The starting design is an 82-residue minibinder against an HK97-gp10 family putative phage morphogenesis protein from Bacillus.

Target: MGAFLRIEGDMDIEKKIKEIGDRYDSVEENVLLAGGNVAKKSMKNEVPVSDIDHKHIRDDIEVFDVEVIGGKRQVAIAPGKETNWRAKFIERGTSKQPPNPFMTRAMEKAKGDIREAMRQELLKGLGL

Starting design: NPFPYFIIPANPNAILFGDDPNDPDYVPIDDDEEITAEEAAEALAIILKLLKSGKKKHLKQLKLQLKLLLKYLKQKRKQKNQ

Predicted complex (target, then binder):
Amino acid sequence: MGAFLRIEGDMDIEKKIKEIGDRYDSVEENVLLAGGNVAKKSMKNEVPVSDIDHKHIRDDIEVFDVEVIGGKRQVAIAPGKETNWRAKFIERGTSKQPPNPFMTRAMEKAKGDIREAMRQELLKGLGL
Amino acid sequence: NPFPYFIIPANPNAILFGDDPNDPDYVPIDDDEEITAEEAAEALAIILKLLKSGKKKHLKQLKLQLKLLLKYLKQKRKQKNQ
């Protein structure tokens, strides 16, 4: 590979690109977690809370660990193990209860805020 | 599958430029063209010059150069994962 042919100002551009590339994986994880936290907050705002004395879905919504699946990093946001089954019935409805798709509604409402939080974290991580 | 999941994939172009063709920020990506290391270096140099000269001037040029840099970083990650 030939050397980089231009250096502008006082900065070694080849070195800067290498530094960005070396740390990009951790930047990407922080970006995903920033978006996930916005999604979690939105789901907490949209989920119905019952009067029944049990673990409420609102209090069981999690941002799961960042995982690599198919070579791509991603993060999942969902109710945890204690309440996920109830969230399924609320989202899809049952024969006795109409659907209340609070997770779908939360994501539609938060789509812009999720992207903006992720954008800010990405630009910060890139040093821009 | 704990149902339902919301999945947020890492996609720097979607983060910066949108992932819905109806989004006014959307910028299509040509995955067929490779970016050379020299082109990536030039893109970063232009980005840094634009940031130094003015904070929100030249937004179109900044977006273009960020797109090129991020495409290069995606290429390098694919090569590393092979």

All structures and binding changes here come from computation; none has been observed experimentally. Residues belong to the binder unless marked as the target's.

The binder's N-terminal stretch runs along a target strand, with Phe6 and Ile8 making backbone hydrogen bonds to target Ile77 and Val75. Ile15 and Leu16, in its first helix, rest on target Met118, Arg119 and Leu122. Its second and third helices lie against the target helix bearing Ile17, and Arg77 forms salt bridges with target Asp25 and Glu28.

## Mutant 1: Leu70Glu

Leu70, in the third helix, grazes target Tyr24 and Leu126. The mutant's predicted affinity sinks far below that of the current lead, the starting design. No reliable pose emerges; a charge probably suits these greasy neighbours poorly.

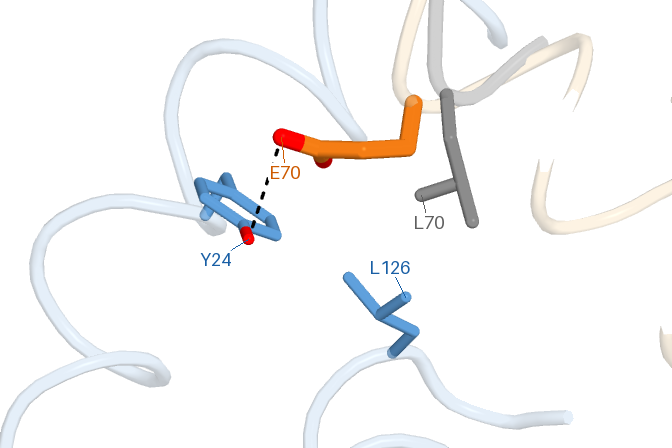
Leu70Glu beside target Tyr24 and Leu126, with the old side chain gray, the new one orange and target residues blue. These views use one predicted model apiece and draw its polar contacts as dashes; the text goes by what most predictions agree on, which may be fewer bonds.

## Mutant 2: Tyr5Phe, Pro28Glu, Ala41Leu

Tyr5 rests on target Ala76 and Ala78, loop residue Pro28 has no lasting contact, and second-helix Ala41 brushes target Ile13 and Ile17. The mutant seems, in the model, to bind less strongly than the current lead. Its pose is uncertain, and no single edit can be blamed.

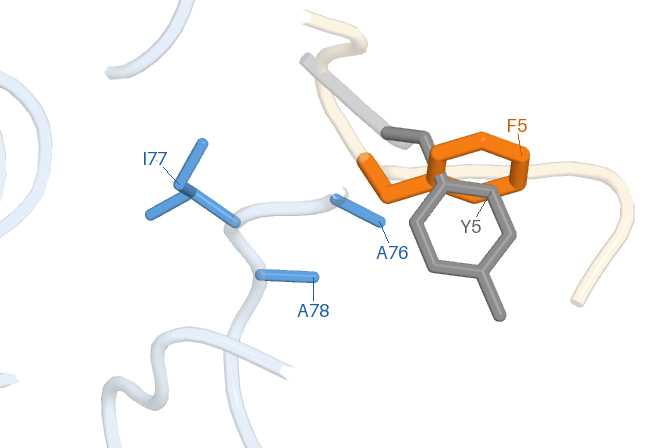
Tyr5Phe near target Ala76, Ile77 and Ala78.

## Mutant 3: Tyr5Trp, Phe6Met, Pro9Thr

Tyr5 lies on target Ala76 and Ala78, Phe6 meets target Ile77 and Met107, and Pro9 skims target Leu32, Arg73 and Gln74. The computed result is essentially no change in affinity, so the lead stays. Met6 adds target Ala39 and Met43, and Thr9 meets target Gln74, but Trp5 loses target Ala76 and Asp23 loses its salt bridge to target Arg115. These changes may cancel.

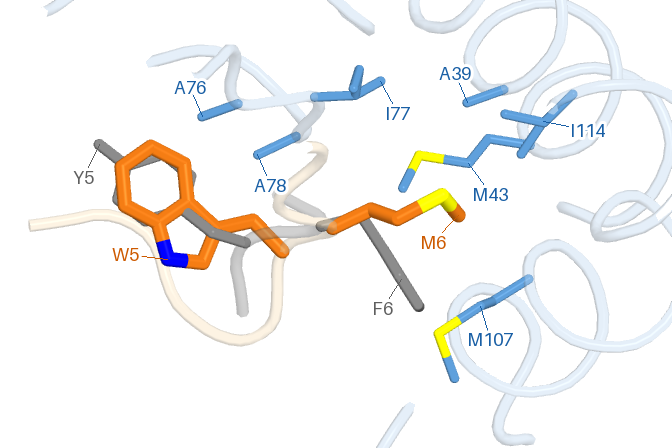
Phe6Met and Tyr5Trp near target Ala39, Met43, Ala78 and Met107.

## Mutant 4: Pro2Asp, Asp25Glu, Leu73Ile

Pro2 grazes target Asn84, Asp25 pairs with target Arg115, and Leu73 lightly touches target Ile20, Gly21 and Tyr24. The mutant is expected to roughly equal the current lead and is not kept. Asp2 pairs with target Arg92, Glu25 switches its salt bridge to target Arg119, and Ile73 packs against target Ile20 and Tyr24. Lost packing at Phe3 and Tyr5 may offset this.

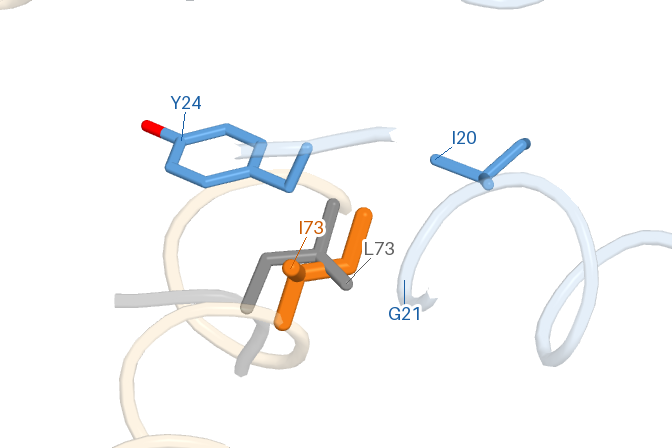
Leu73Ile beside target Ile20, Gly21 and Tyr24.

## Mutant 5: Ala41Asp

Ala41 just reaches target Ile13 and Ile17. Modelled affinity falls below the current lead's. The pose is unresolved, but a carboxylate against two isoleucines is probably costly.

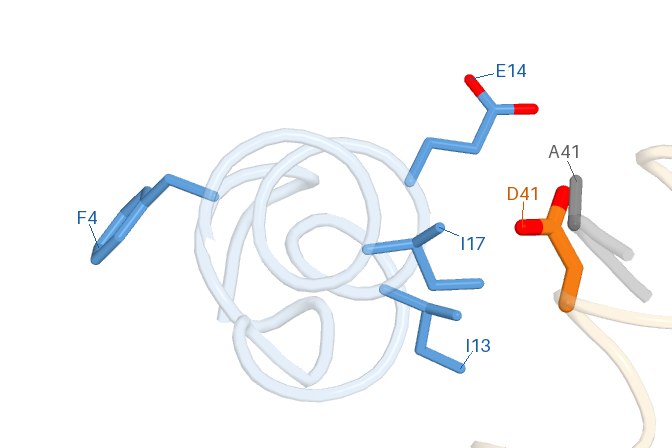
Ala41Asp near target Ile13, Glu14 and Ile17.

## Mutant 6: Tyr5Phe, Leu48Val, Arg77Glu

Tyr5 contacts target Ala76 and Ala78, Leu48 contacts target Met11, and Arg77 lies on target Tyr24 while pairing with target Asp25 and Glu28. The prediction is weaker binding than the current lead, with no dependable pose. Glu77 could repel the acids that arginine attracted, though that edit is not isolated.

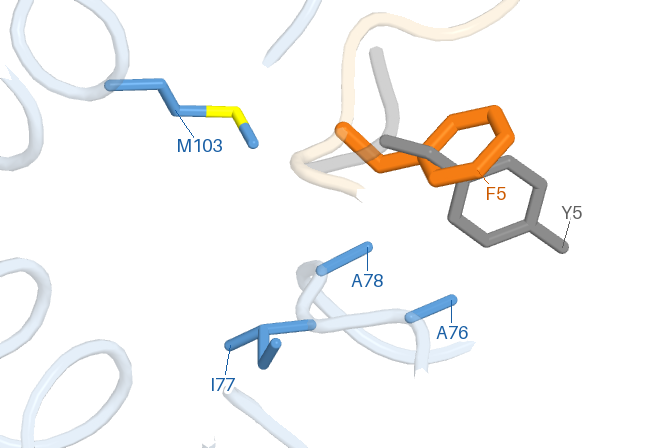
Tyr5Phe near target Ala76, Ala78 and Met103.

## Mutant 7: Ala40Val, Lys49Asn, Leu51Trp

In the second helix, Ala40 grazes target Ile17, Lys49 grazes target Glu8, and Leu51 rests on target Leu128. The computed result is a loss in affinity. The mutant has no clear placement; the bulkier Val40 or Trp51 might crowd the interface.

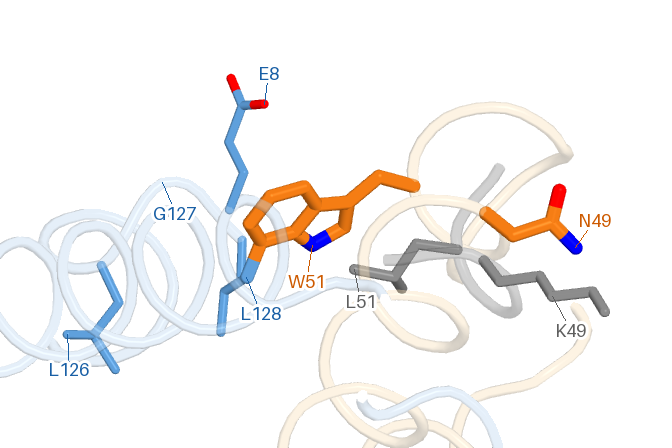
Leu51Trp and Lys49Asn near target Glu8, Leu126 and Leu128.

## Mutant 8: Pro9Leu

Pro9, in the binder's strand, makes only glancing contact with target Leu32, Arg73 and Gln74. The mutant is expected to surpass the current lead and replaces it. Leu9 packs against target Gly35, Val75 and Ile77 and hydrogen-bonds to the backbone of target Val75, a role Ile8 held before. The strand thus appears to slide by one residue, probably helped by leucine's hydrophobic side chain and the backbone NH that proline lacks.

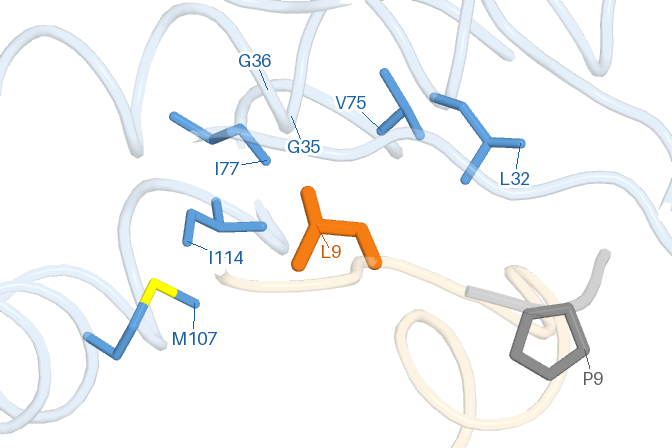
Pro9Leu near target Gly35, Val75 and Ile77, with the old binder laid onto the new pose.

## Mutant 9: Ile15Val, Glu42Pro, Leu44Ser

Ile15 contacts target Arg115 and Met118, Glu42 has no regular partner, and Leu44 nestles among target Ile13, Lys16, Ile17 and Ile20. Predicted affinity drops far below the current lead's, without a trustworthy pose. Serine would give up hydrophobic packing and proline could disrupt the second helix; either may contribute.

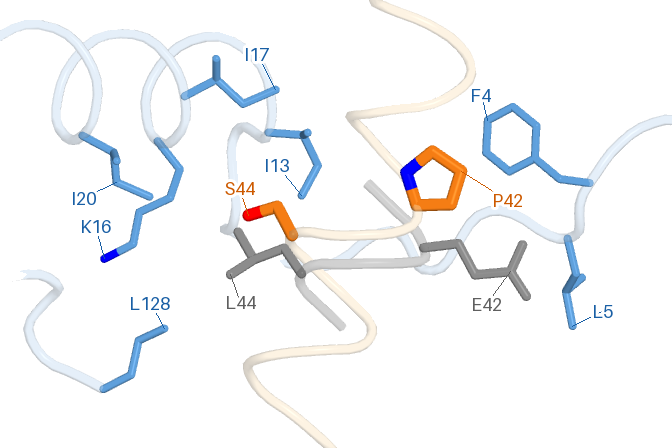
Leu44Ser and Glu42Pro near target Ile13, Lys16, Ile17 and Ile20.

## Mutant 10: Glu38Lys, Ala40Glu, Ala41Val

Glu38 makes no lasting contact, while Ala40 and Ala41 both brush target Ile17, and Ala41 also target Ile13. In the model, the mutant binds far less strongly than the current lead. No pose is convincing; the two alanine sites may lack room for larger side chains.

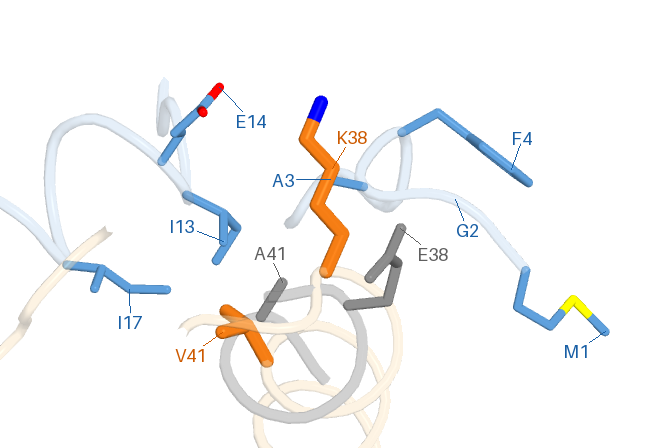
Ala41Val and Glu38Lys near target Phe4, Ile13 and Ile17, with the mutant laid onto the earlier design's pose.

## Mutant 11: Phe3Pro, Ile7Ala, Leu64Lys

Phe3 now lies on target Phe64, Gly80, Lys81 and Asn84. Ile7 hydrogen-bonds to target Ile77 and touches target Met103 and Met107, while third-helix Leu64 has no partner. The computed result is a gain in affinity, and all three edits enter the lead. Pro3 keeps the same neighbours, Ala7 loses only target Met103, and Lys64 stays free. Pro2 and Phe6 gain target Ala76, and Tyr5 gains target Glu91, so the N-terminal stretch may seat better, though credit cannot be divided.

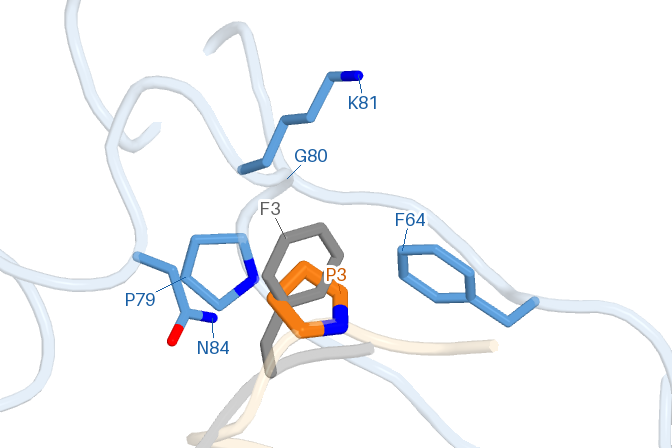
Phe3Pro beside target Phe64, Gly80, Lys81 and Asn84.

## Mutant 12: Pro12Leu

Pro12, in the first helix, sits against target Glu28 and Leu32. The mutant is expected to fall short of the current lead. Leu12 trades target Leu32 for target Val31, Ile8 gains a backbone bond to target Ile77, and Pro2 and Pro3 leave target Phe64. In this background, the edit may unsettle the strand's seating.

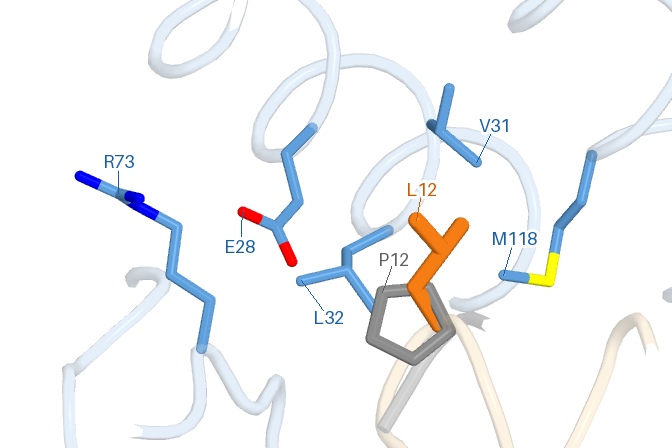
Pro12Leu near target Glu28, Val31 and Leu32.

## Mutant 13: Pro12Leu, Asn13Glu, Lys76Leu

Pro12 touches target Glu28 and Leu32; Asn13 and third-helix Lys76 have no steady partners. Predicted affinity rises above the current lead's, and all three edits carry forward. Leu12 now reaches target Glu28, Val31, Leu32 and Met118, while Leu48, Leu70 and Leu73 gain packing. Since Pro12Leu alone loses ground, one or both companion edits apparently matter. Neither holds a target contact, so their effect is probably indirect.

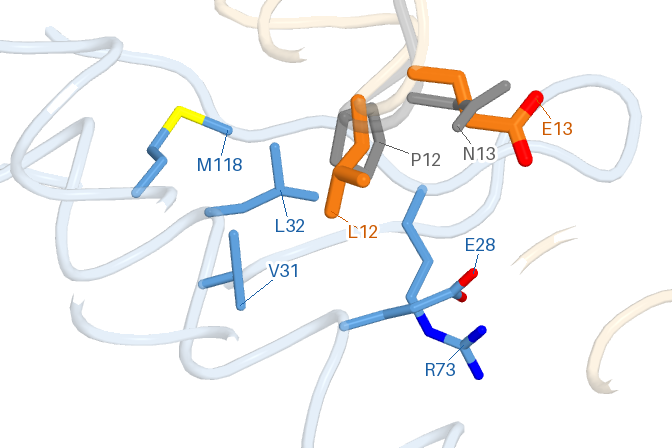
Pro12Leu and Asn13Glu near target Glu28, Val31, Leu32 and Met118.

## Mutant 14: Ile8Val, Asp23Val, Leu70Met

Ile8 rests on target Gln74, Asp23 pairs with target Arg115, and Leu70 packs against target Tyr24 and Leu122. Modelled binding is far weaker than the current lead's, and the pose is uncertain. Valine cannot keep Asp23's salt bridge, but the other two edits also alter contacting residues, leaving the cause open.

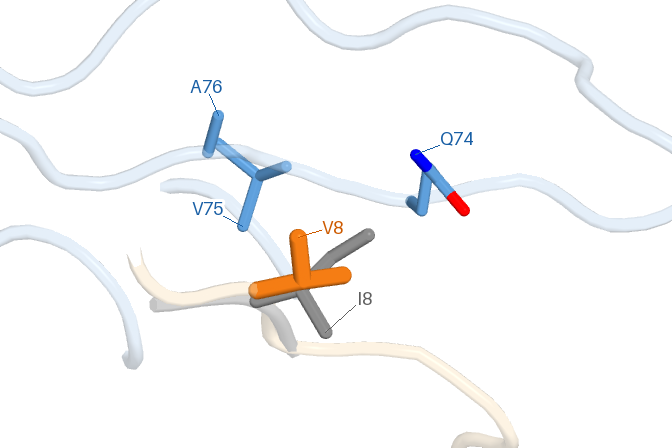
Ile8Val beside target Gln74, Val75 and Ala76.

## Mutant 15: Leu48Lys

Leu48, in the second helix, touches target Leu128. The computed result is a gain in affinity, making this the current lead. Lys48 keeps that contact and adds target Lys16, and Ile47 also reaches target Leu128. Lysine's long hydrocarbon stem may supply the packing. Still, it sits near a like charge and Asp23's salt bridge to target Arg115 disappears, so the contacts explain the gain only partly.

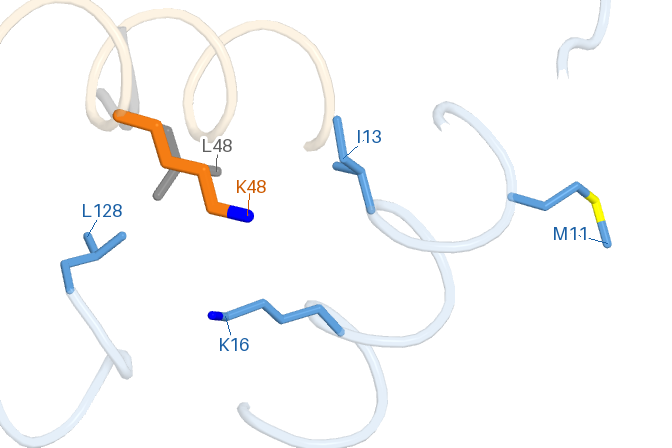
Leu48Lys near target Met11, Lys16 and Leu128.

## Mutant 16: Arg77Pro

Arg77 pairs with target Asp25 and Glu28, close to target Arg73. The mutant is expected to bind less well than the current lead. Pro77 holds no contact, and Lys80 loses its salt bridge to target Asp22. Lost charge pairing and a disturbed third helix are both plausible causes.

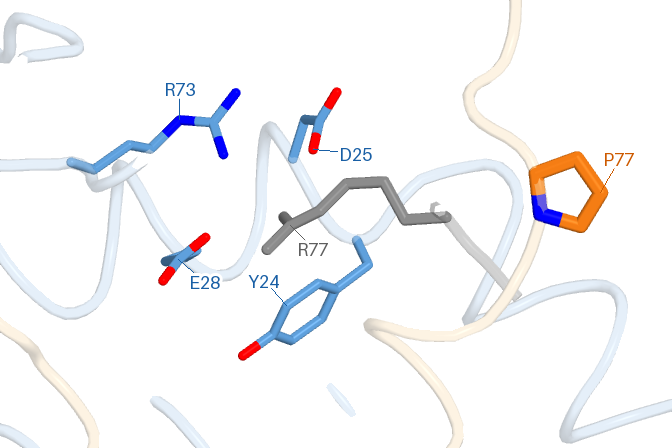
Arg77Pro near target Tyr24, Asp25, Glu28 and Arg73.

## Mutant 17: Ala40Lys

Ala40 only brushes target Ile17. Predicted affinity sinks far below the current lead's. Lys40 finds no stable partner, and Leu44 comes off target Lys16. These modest changes hardly explain so large a drop, but valine and glutamate here also appear in losing mutants, suggesting limited room.

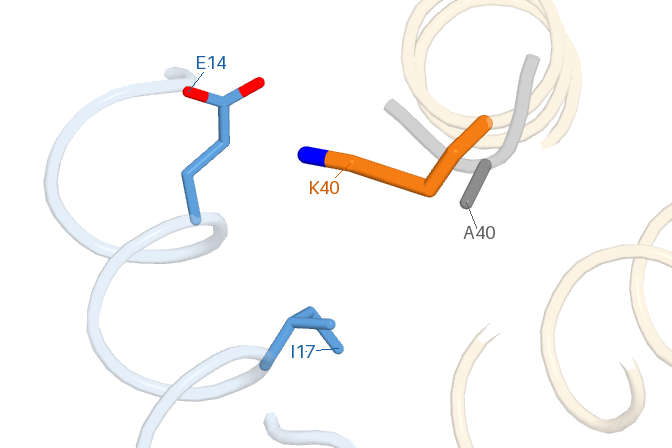
Ala40Lys near target Glu14 and Ile17.

## Mutant 18: Glu38Lys

Glu38, in the second helix, has no lasting target contact. The model has the mutant binding about as strongly as the current lead, which stays. Lys38 is likewise unpartnered, although Lys80 loses its bridge to target Asp22. This suggests that mutant 10's large loss stems from its edits at 40 and 41.

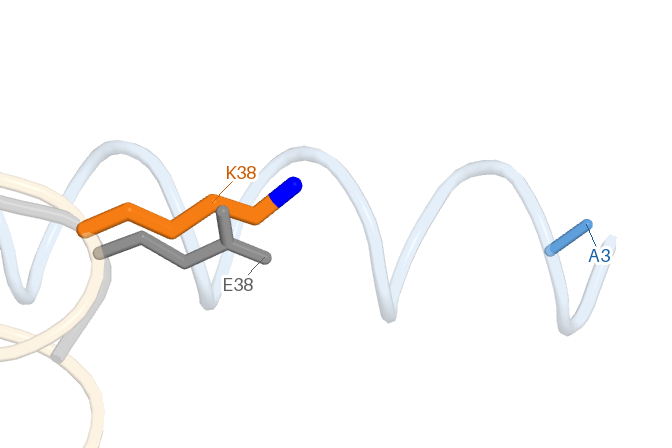
Glu38Lys near target Ala3.

## The resulting design

The best design is mutant 15, carrying Phe3Pro, Ile7Ala, Pro9Leu, Pro12Leu, Asn13Glu, Leu48Lys, Leu64Lys and Lys76Leu. It is predicted to bind far better than the start, with a confidently modelled interface.

Final sequence: NPPPYFAILANLEAILFGDDPNDPDYVPIDDDEEITAEEAAEALAIIKKLLKSGKKKHLKQLKKQLKLLLKYLKQLRKQKNQ

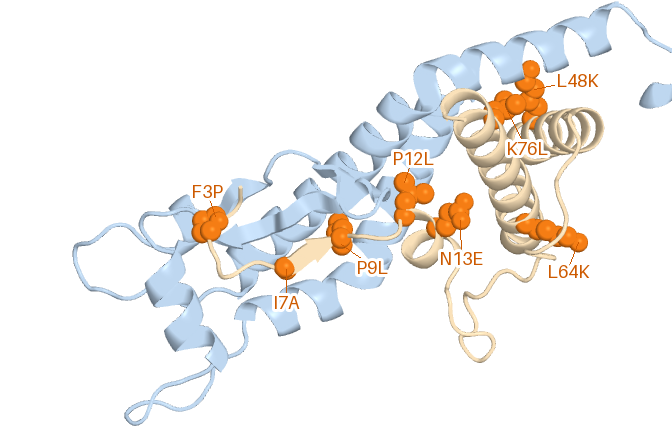
The whole final complex, with the target pale blue, the binder pale orange and side chains that differ from the start as orange spheres.

## What this target wants

The predictions favor a strand paired with target Ile77 and Val75 through the backbones of binder residues 7 and 9. Alanine suffices at 7, while 9 suits a leucine reaching target Met107 and Ile114. Ahead of the strand, Pro3 lies on target Phe64 and Tyr5 among target Lys88, Glu91, Arg92 and Met103.

Along the helices they favor hydrophobic side chains: Ile15 and Leu16 on target Met118, Leu44 on target Ile13 and Ile17, and Leu70 and Leu73 on target Tyr24. Leucine at 12 is favored only in the company of Asn13Glu and Lys76Leu. Lysine suits 48, and Arg77 complements target Asp25 and Glu28.

The predictions disfavor glutamate at 70, proline at 77, and replacing the small alanines at 40 and 41, especially with charged residues. Even these lightly touching alanines appear to leave little freedom.